Interviewer: The target is a DUF4352 domain-containing protein from Paenibacillaceae: MPYSTTSIESVMLGHAGFQLTFANMELQKDPNAVIVKANITNSGNNEEAISSQYFILASGLKEAAPNVSYMSEPNKQGCLWTWKRLKPGETCTIILRYQLEPDASSYDFNYLYRQQAKLIKRFEFE

The starting binder is this nanobody: EVQLVESGGGLVQPGGSLRLSCAASGYTGSIDIMGWYRQAPGKGREFVAAINYNRFTNYADSVKGRFTISRDNSKNTVYLQMNSLRAEDTAVYYCAALDLGYPSRIYWGQGTQVTVSS

Designer: All structures and binding effects discussed here are predictions, not measurements.

Interviewer: Could Pro103→Ala and Ser104→Asp, in CDR3, give the binder a tighter hold on the target?

Designer: No, the predicted hold stays similar. Position 103 only grazes target Arg85 either way, and the aspartate loses serine's hydrogen bond to that arginine without forming a salt bridge. The starting design remains the baseline.

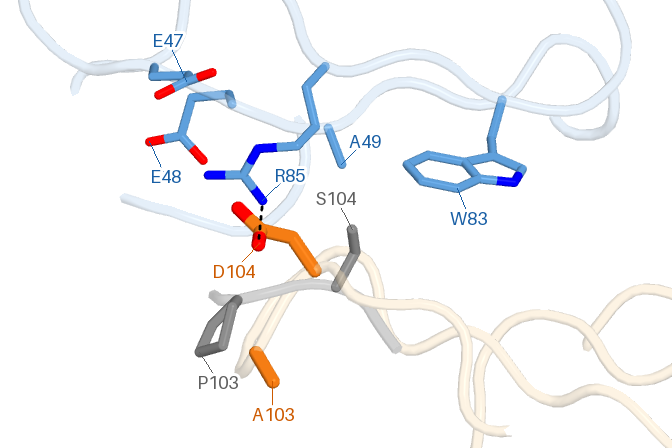
Binder Ser104→Asp and Pro103→Ala near target Trp83 and Arg85, with old side chains gray, new ones orange and target residues blue. These views use one predicted model apiece and draw its polar contacts as dashes; the text goes by what most predictions agree on, which may be fewer bonds.

Interviewer: Is the variant with Asn52→Leu in CDR2 and Ser104→Glu going to bind worse?

Designer: No, it is predicted to bind better, and becomes the baseline. Leucine gives up a hydrogen bond to target Gln53's backbone but still lies against target Tyr54, whose ring may suit a nonpolar neighbor. Glutamate only brushes target Arg85. The binder shifts, trading some CDR1 hydrogen bonds for new contacts, including its Tyr37 with target Thr82 and its Tyr53 with target Leu112. Neither substitution can take sole credit.

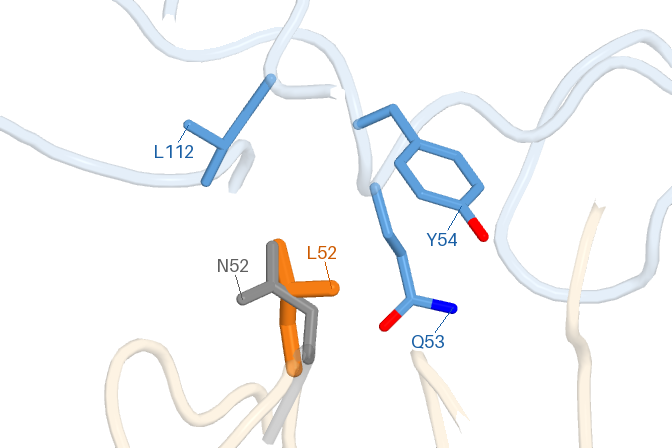
Binder Asn52→Leu beside target Gln53, Tyr54 and Leu112.

Interviewer: True or false: Leu52→Lys with Asn58→Gly makes a weaker binder.

Designer: True, far weaker by prediction, with no reliable bound arrangement. Lysine puts a charge where leucine meets target Tyr54, and glycine removes a CDR2 side chain that touches target Val68 and hydrogen-bonds to target Pro66's backbone. Either could be costly.

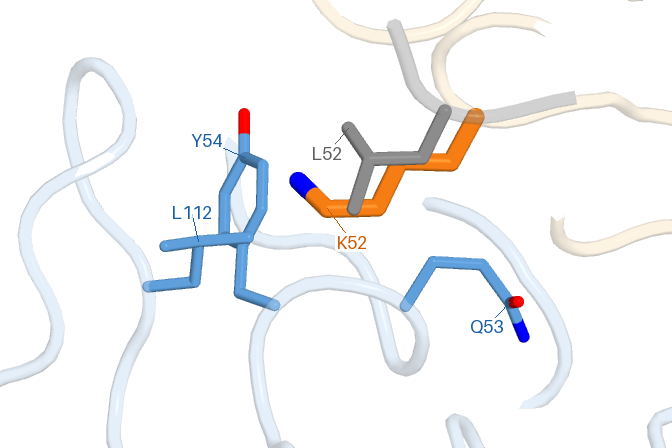
Binder Leu52→Lys beside target Gln53, Tyr54 and Leu112.

Interviewer: Relative to the baseline, would Arg55→Gly and Pro103→Ile be expected to raise or lower binding?

Designer: Lower it, most likely by a lot, and the binder's placement becomes uncertain. Glycine cannot keep the arginine's salt bridge from CDR2 to target Glu63. Replacing the rigid proline may also loosen a stretch of backbone that hydrogen-bonds to target Arg85 in the baseline.

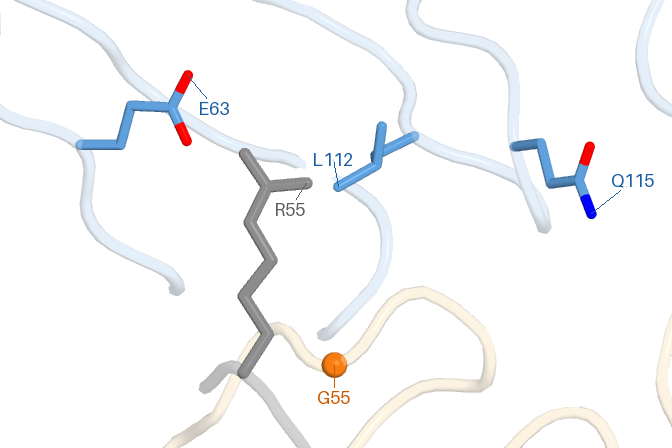
Binder Arg55→Gly with target Glu63, Leu112 and Gln115.

Interviewer: Could Gly35→Pro, Arg55→His, Asn58→Gly and Ala96→Lys tighten the hold?

Designer: No, the modelled hold is much looser, and no convincing complex emerges. The side chains that reach target Glu63, Pro66 and Val68 are replaced together. Binder positions 35 and 96 have no steady target contact, but proline and lysine there might disturb the nanobody's own fold.

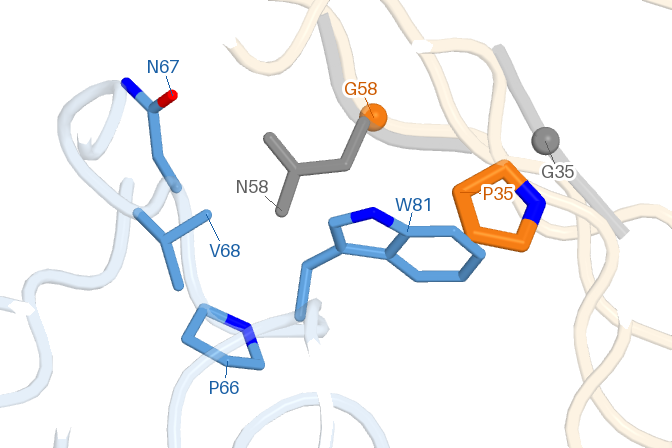
Binder Asn58→Gly and Gly35→Pro, overlaid on the baseline pose, with target Pro66, Val68 and Trp81.

Interviewer: Is a design with Ile33→Glu and Tyr53→Asn going to bind worse?

Designer: Yes, far worse in the prediction, with no clear docking position. In CDR1, Ile33 rests against target Gln53 and Tyr54, where a charge may be hard to bury. Binder Tyr53 covers target Leu112, Arg114 and Gln115 and hydrogen-bonds to the backbone of the latter pair, a reach that asparagine probably lacks.

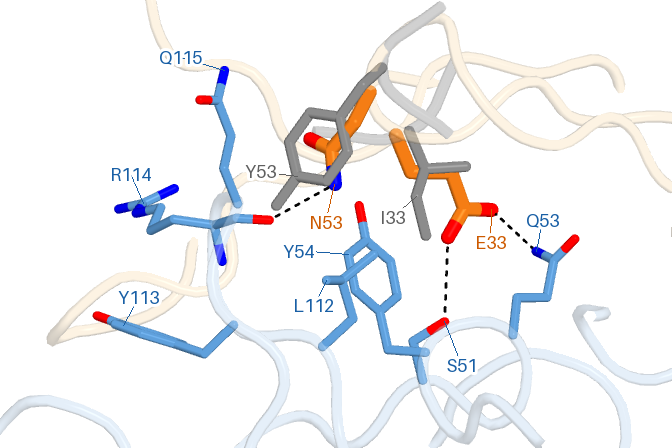
Binder Ile33→Glu and Tyr53→Asn among target Gln53, Tyr54, Leu112, Arg114 and Gln115.

Interviewer: True or false: Gly35→Asp, Tyr53→Trp, Phe56→Gly and Leu98→Phe weaken binding.

Designer: True, predicted binding falls sharply, and the new contacts cannot be trusted. Glycine removes the CDR2 ring that spans target Ile56, Glu63, Ala64, Ala65 and Leu112. Tryptophan lacks tyrosine's hydroxyl, phenylalanine may crowd leucine's place against target Tyr54 and Trp83, and aspartate adds a charge that may be poorly accommodated.

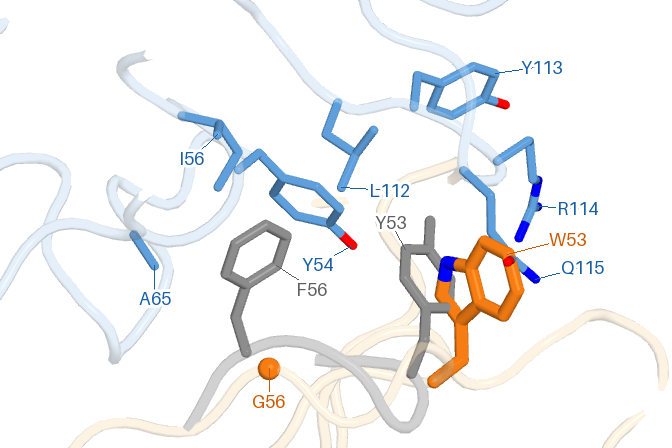
Binder Tyr53→Trp and Phe56→Gly, overlaid on the baseline pose, with target Ile56, Ala65, Leu112 and Arg114.

Interviewer: Would you expect Ile33→Tyr, Tyr53→Trp, Leu100→Lys and Glu104→Arg to raise or lower binding?

Designer: Lower it greatly, most likely, with no dependable fit. Binder Leu100 lies against target Ala49 and Tyr54, a surface that probably suits lysine poorly. The new arginine could repel target Arg85, and the bulkier residues at 33 and 53 may lack room.

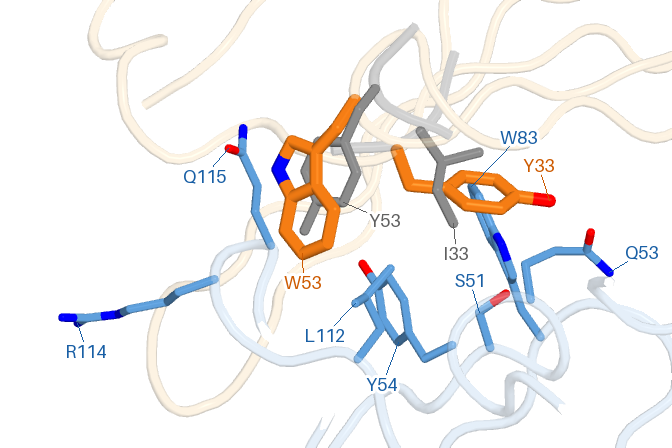
Binder Tyr53→Trp and Ile33→Tyr near target Gln53, Tyr54, Leu112 and Arg114.

Interviewer: Could Ser30→Thr, Leu52→Thr, Tyr102→Pro and Glu104→Ser give a tighter hold?

Designer: No, the computed hold is looser. Binder Thr30 gains contact with target Arg114, Thr52 still meets target Tyr54, and Pro102 skims target Glu48. Binder Ser104 hydrogen-bonds to target Glu48, Ala49 and Arg85. However, binder Tyr53 loses its packing against target Leu112 and its bonds to the target backbone, which may outweigh those gains.

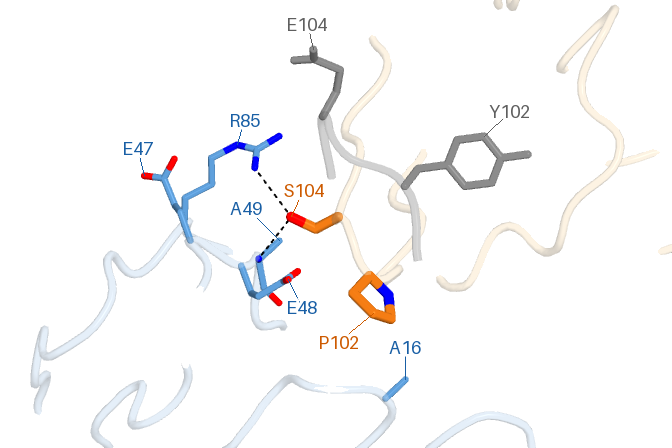
Binder Glu104→Ser and Tyr102→Pro near target Glu48, Ala49 and Arg85, with the old binder overlaid on the new pose.

Interviewer: Is the variant with Asp32→Phe, Tyr53→Ile, Leu98→Tyr and Leu100→Ile going to bind worse?

Designer: Yes, it is expected to bind much worse, and its position is unresolved. Phenylalanine cannot reproduce aspartate's hydrogen bond to target Tyr54 or salt bridge to target Arg114, and isoleucine at 53 has no polar group for the target backbone. Both leucine substitutions also alter the shapes facing target Tyr54.

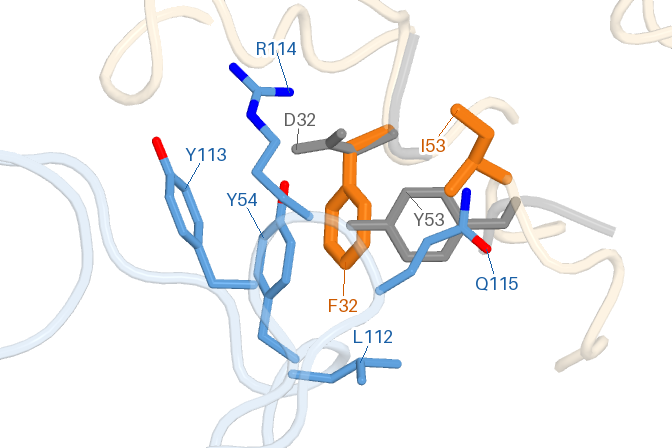
Binder Tyr53→Ile and Asp32→Phe, overlaid on the baseline pose, with target Tyr54, Arg114 and Gln115.

Interviewer: True or false: Tyr53→His, Arg55→Lys, Ala96→Met and Asp99→Tyr make a weaker binder.

Designer: True, far weaker as modelled, without a credible bound structure. Tyrosine at 99 forfeits a salt bridge to target Arg114, and histidine may fall short of the target backbone at Arg114 and Gln115. Lysine keeps the charge facing target Glu63, though with different geometry, while methionine adds bulk at a position with no steady target contact.

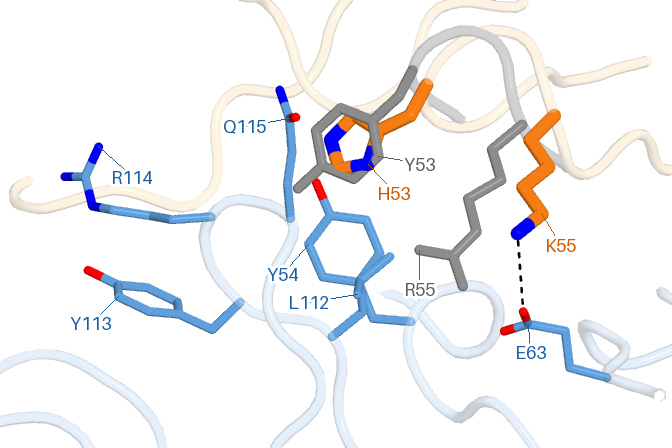
Binder Tyr53→His and Arg55→Lys with target Glu63, Leu112, Arg114 and Gln115.

Interviewer: Against the baseline, should Asp32→Gly, Met34→Ile, Phe56→Asn and Gly101→Asp raise or lower binding?

Designer: Lower it steeply, the prediction says, leaving no trustworthy placement. Glycine strips away the carboxylate that engages target Tyr54 and Arg114, and small, polar asparagine is probably a poor cover for target Ile56 and Leu112. Binder positions 34 and 101 have little or no target contact, so their part is unclear.

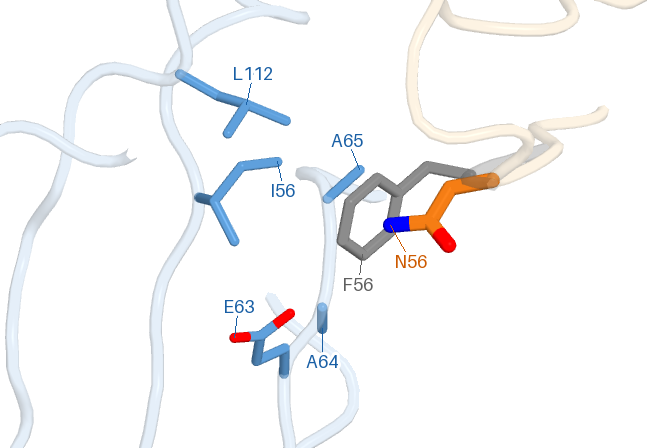
Binder Phe56→Asn, overlaid on the baseline pose, with target Ile56, Glu63, Ala65 and Leu112.

Interviewer: Could Ile33→Ala with Glu104→Ser tighten the hold?

Designer: No, a looser hold is predicted. Alanine touches target Trp83 instead of target Gln53 and Tyr54, and binder Asp32 loses its hydrogen bond to that tyrosine. Serine again bonds to target Glu48 and Ala49, but these polar gains apparently fail to offset the losses around target Tyr54.

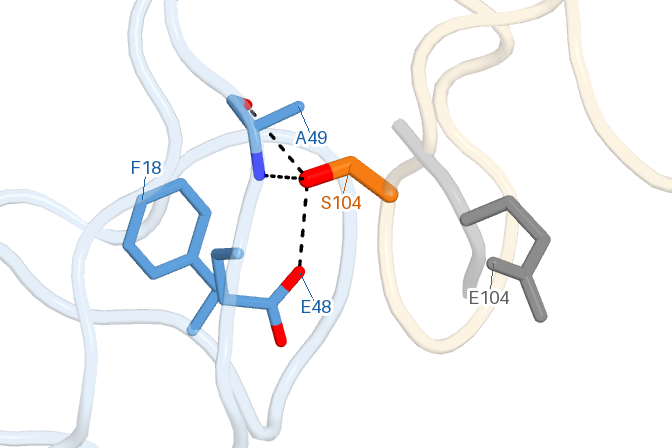
Binder Glu104→Ser near target Phe18, Glu48 and Ala49, with the old binder overlaid on the new pose.

Interviewer: Is a design with Asn58→Trp, Leu98→Met, Arg105→Gly and Ile106→Val going to bind worse?

Designer: No, it is predicted to bind far better, and becomes the baseline. Tryptophan keeps the contacts with target Pro66 and Val68 while spreading onto target Gln53, Ala65 and Trp81. Flexible methionine retains target Tyr54 and Trp83 and adds target Ala49, Ile50 and Ser51. Glycine only grazes target Ala49, and valine stays on target Trp83. Binder Leu100 also gains target Phe18 and a backbone hydrogen bond with target His15. Broader packing plausibly explains the gain, though no substitution is tested alone.

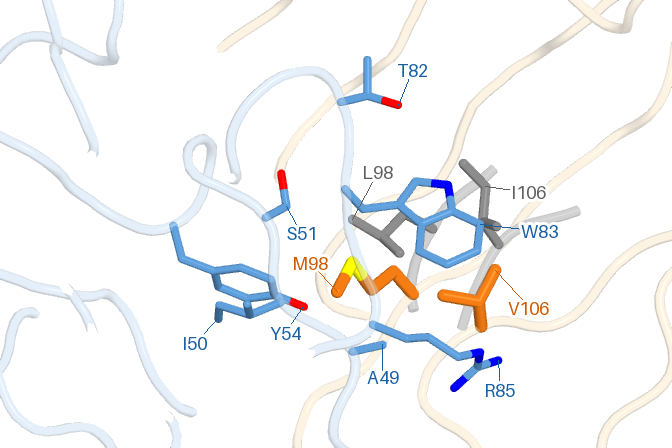
Binder Leu98→Met and Ile106→Val against target Ala49, Ile50, Ser51, Tyr54 and Trp83.

Interviewer: True or false: Asp32→His and Tyr102→Ile weaken binding.

Designer: True, computed binding is much weaker. Histidine leans on target Tyr113, giving up aspartate's hydrogen bond and packing with target Tyr54, while isoleucine loses only a faint touch on target His15. Binder Tyr53 also leaves target Leu112, and binder Met98 leaves target Ala49 and Ile50, suggesting that the disturbance spreads.

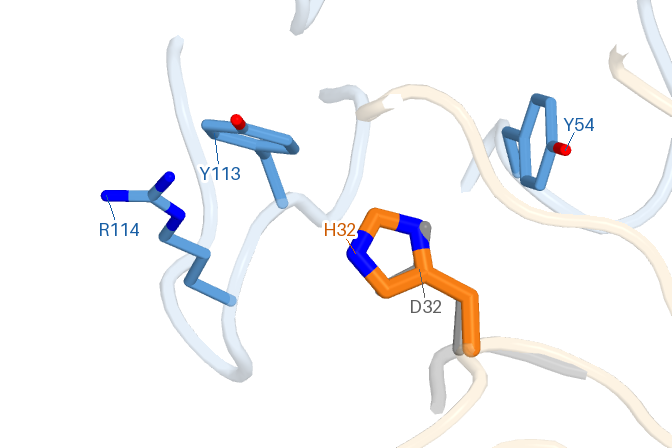
Binder Asp32→His with target Tyr54, Tyr113 and Arg114.

Interviewer: Would Tyr53→Phe, Trp58→Asn, Met98→Leu and Glu104→Ser be expected to raise or lower binding?

Designer: Lower it, most likely by a wide margin. Without the hydroxyl, position 53 loses its bonds to the target backbone. Asparagine gives up target Gln53, Ala65 and Trp81, and leucine keeps only target Ala49 and Tyr54. Serine's bonds to target Glu48 and Ala49 do not rescue the design, nor do the retained binder Gly105 and Val106.

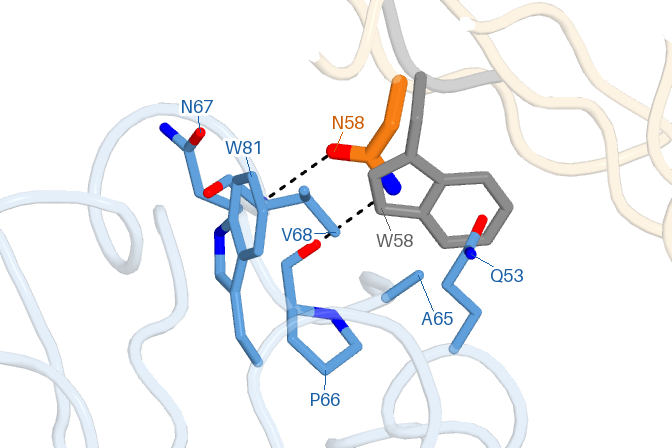
Binder Trp58→Asn with target Gln53, Ala65, Pro66, Val68 and Trp81.

Interviewer: Could Ile33→Leu, Leu52→Thr, Tyr53→Phe and Met98→Leu give a tighter hold?

Designer: No, the predicted hold is far looser, with no well-defined complex. The tyrosine hydroxyl and methionine's reach are removed again. Threonine offers less nonpolar surface to target Leu112, which binder Leu52 now meets, and leucine at 33 changes the branching against target Gln53 and Tyr54. Modest changes may add up.

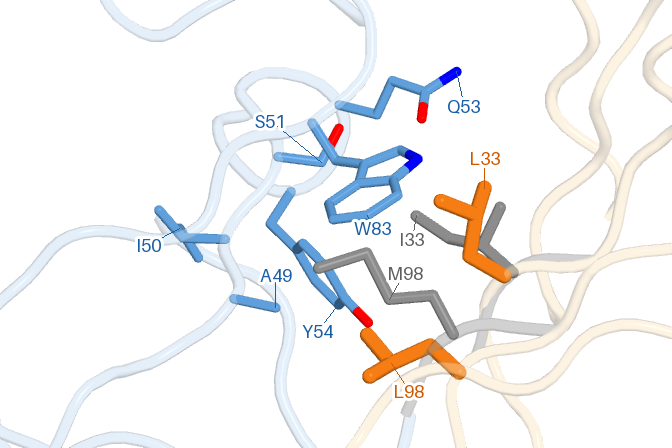
Binder Met98→Leu and Ile33→Leu, overlaid on the baseline pose, with target Ile50, Gln53, Tyr54 and Trp83.

Interviewer: Is the variant with Phe56→Ile and Leu100→Ile going to bind worse?

Designer: Yes, far worse by prediction. Position 56 keeps the same partners, but position 100 leaves target His15, Phe18 and Ile50 for target Trp83 and Tyr113. The binder shifts, and its framework loses contacts with target Trp81 and Thr82. Both isoleucines are still hydrophobic, so shape probably matters here.

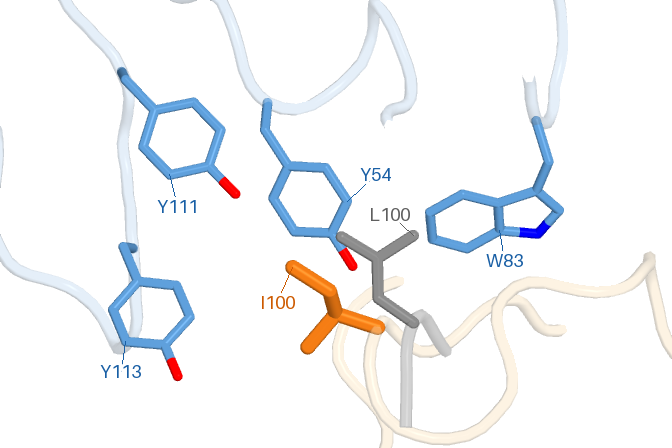
Binder Leu100→Ile near target Tyr54, Trp83 and Tyr113, with the old binder overlaid on the new pose.

Interviewer: Which design comes out best overall?

Designer: The one carrying Asn52→Leu, Asn58→Trp, Leu98→Met, Ser104→Glu, Arg105→Gly and Ile106→Val, predicted to bind far better than the start: EVQLVESGGGLVQPGGSLRLSCAASGYTGSIDIMGWYRQAPGKGREFVAAILYNRFTWYADSVKGRFTISRDNSKNTVYLQMNSLRAEDTAVYYCAAMDLGYPEGVYWGQGTQVTVSS

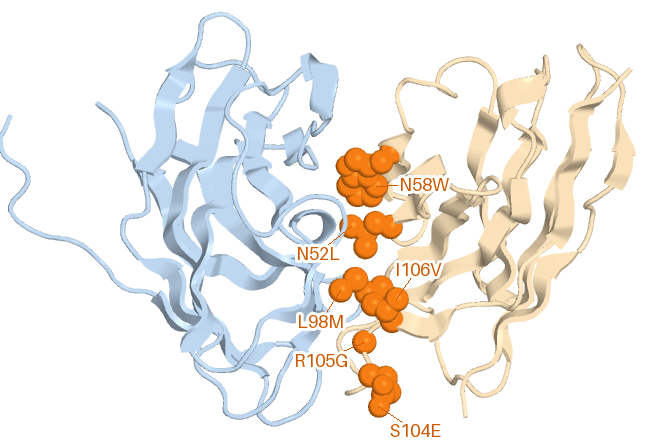
The final complex, with the target pale blue, the binder pale orange and side chains that differ from the start as orange spheres.

Interviewer: What does this target want from a binder?

Designer: The predictions favor broad, well-fitted nonpolar packing supported by specific polar bonds, although substitutions made in groups leave each position's role an inference. Around target Tyr54, they favor a hydrogen-bonding Asp32 and a branched Ile33 in CDR1, with a long, flexible Met98 and a Leu100 that reaches target Phe18 in CDR3.

In CDR2, they favor nonpolar Leu52 against target Leu112, Tyr53 with its hydroxyl for the target backbone at Arg114 and Gln115, and positive Arg55 opposite target Glu63. Aromatic Phe56 and Trp58 extend the binder's coverage over target Ile56, Ala65, Val68 and Trp81. Binder Tyr37, Phe47, Val106 and Trp108 complete the grip on the target stretch from Trp81 to Trp83.

The predictions disfavor designs that put charges at binder positions 33, 52 or 100, shrink the CDR2 aromatics, or replace binder Asp32. They also argue against trading central contacts for extra hydrogen bonds at position 104, or assuming that similar hydrophobic side chains are interchangeable.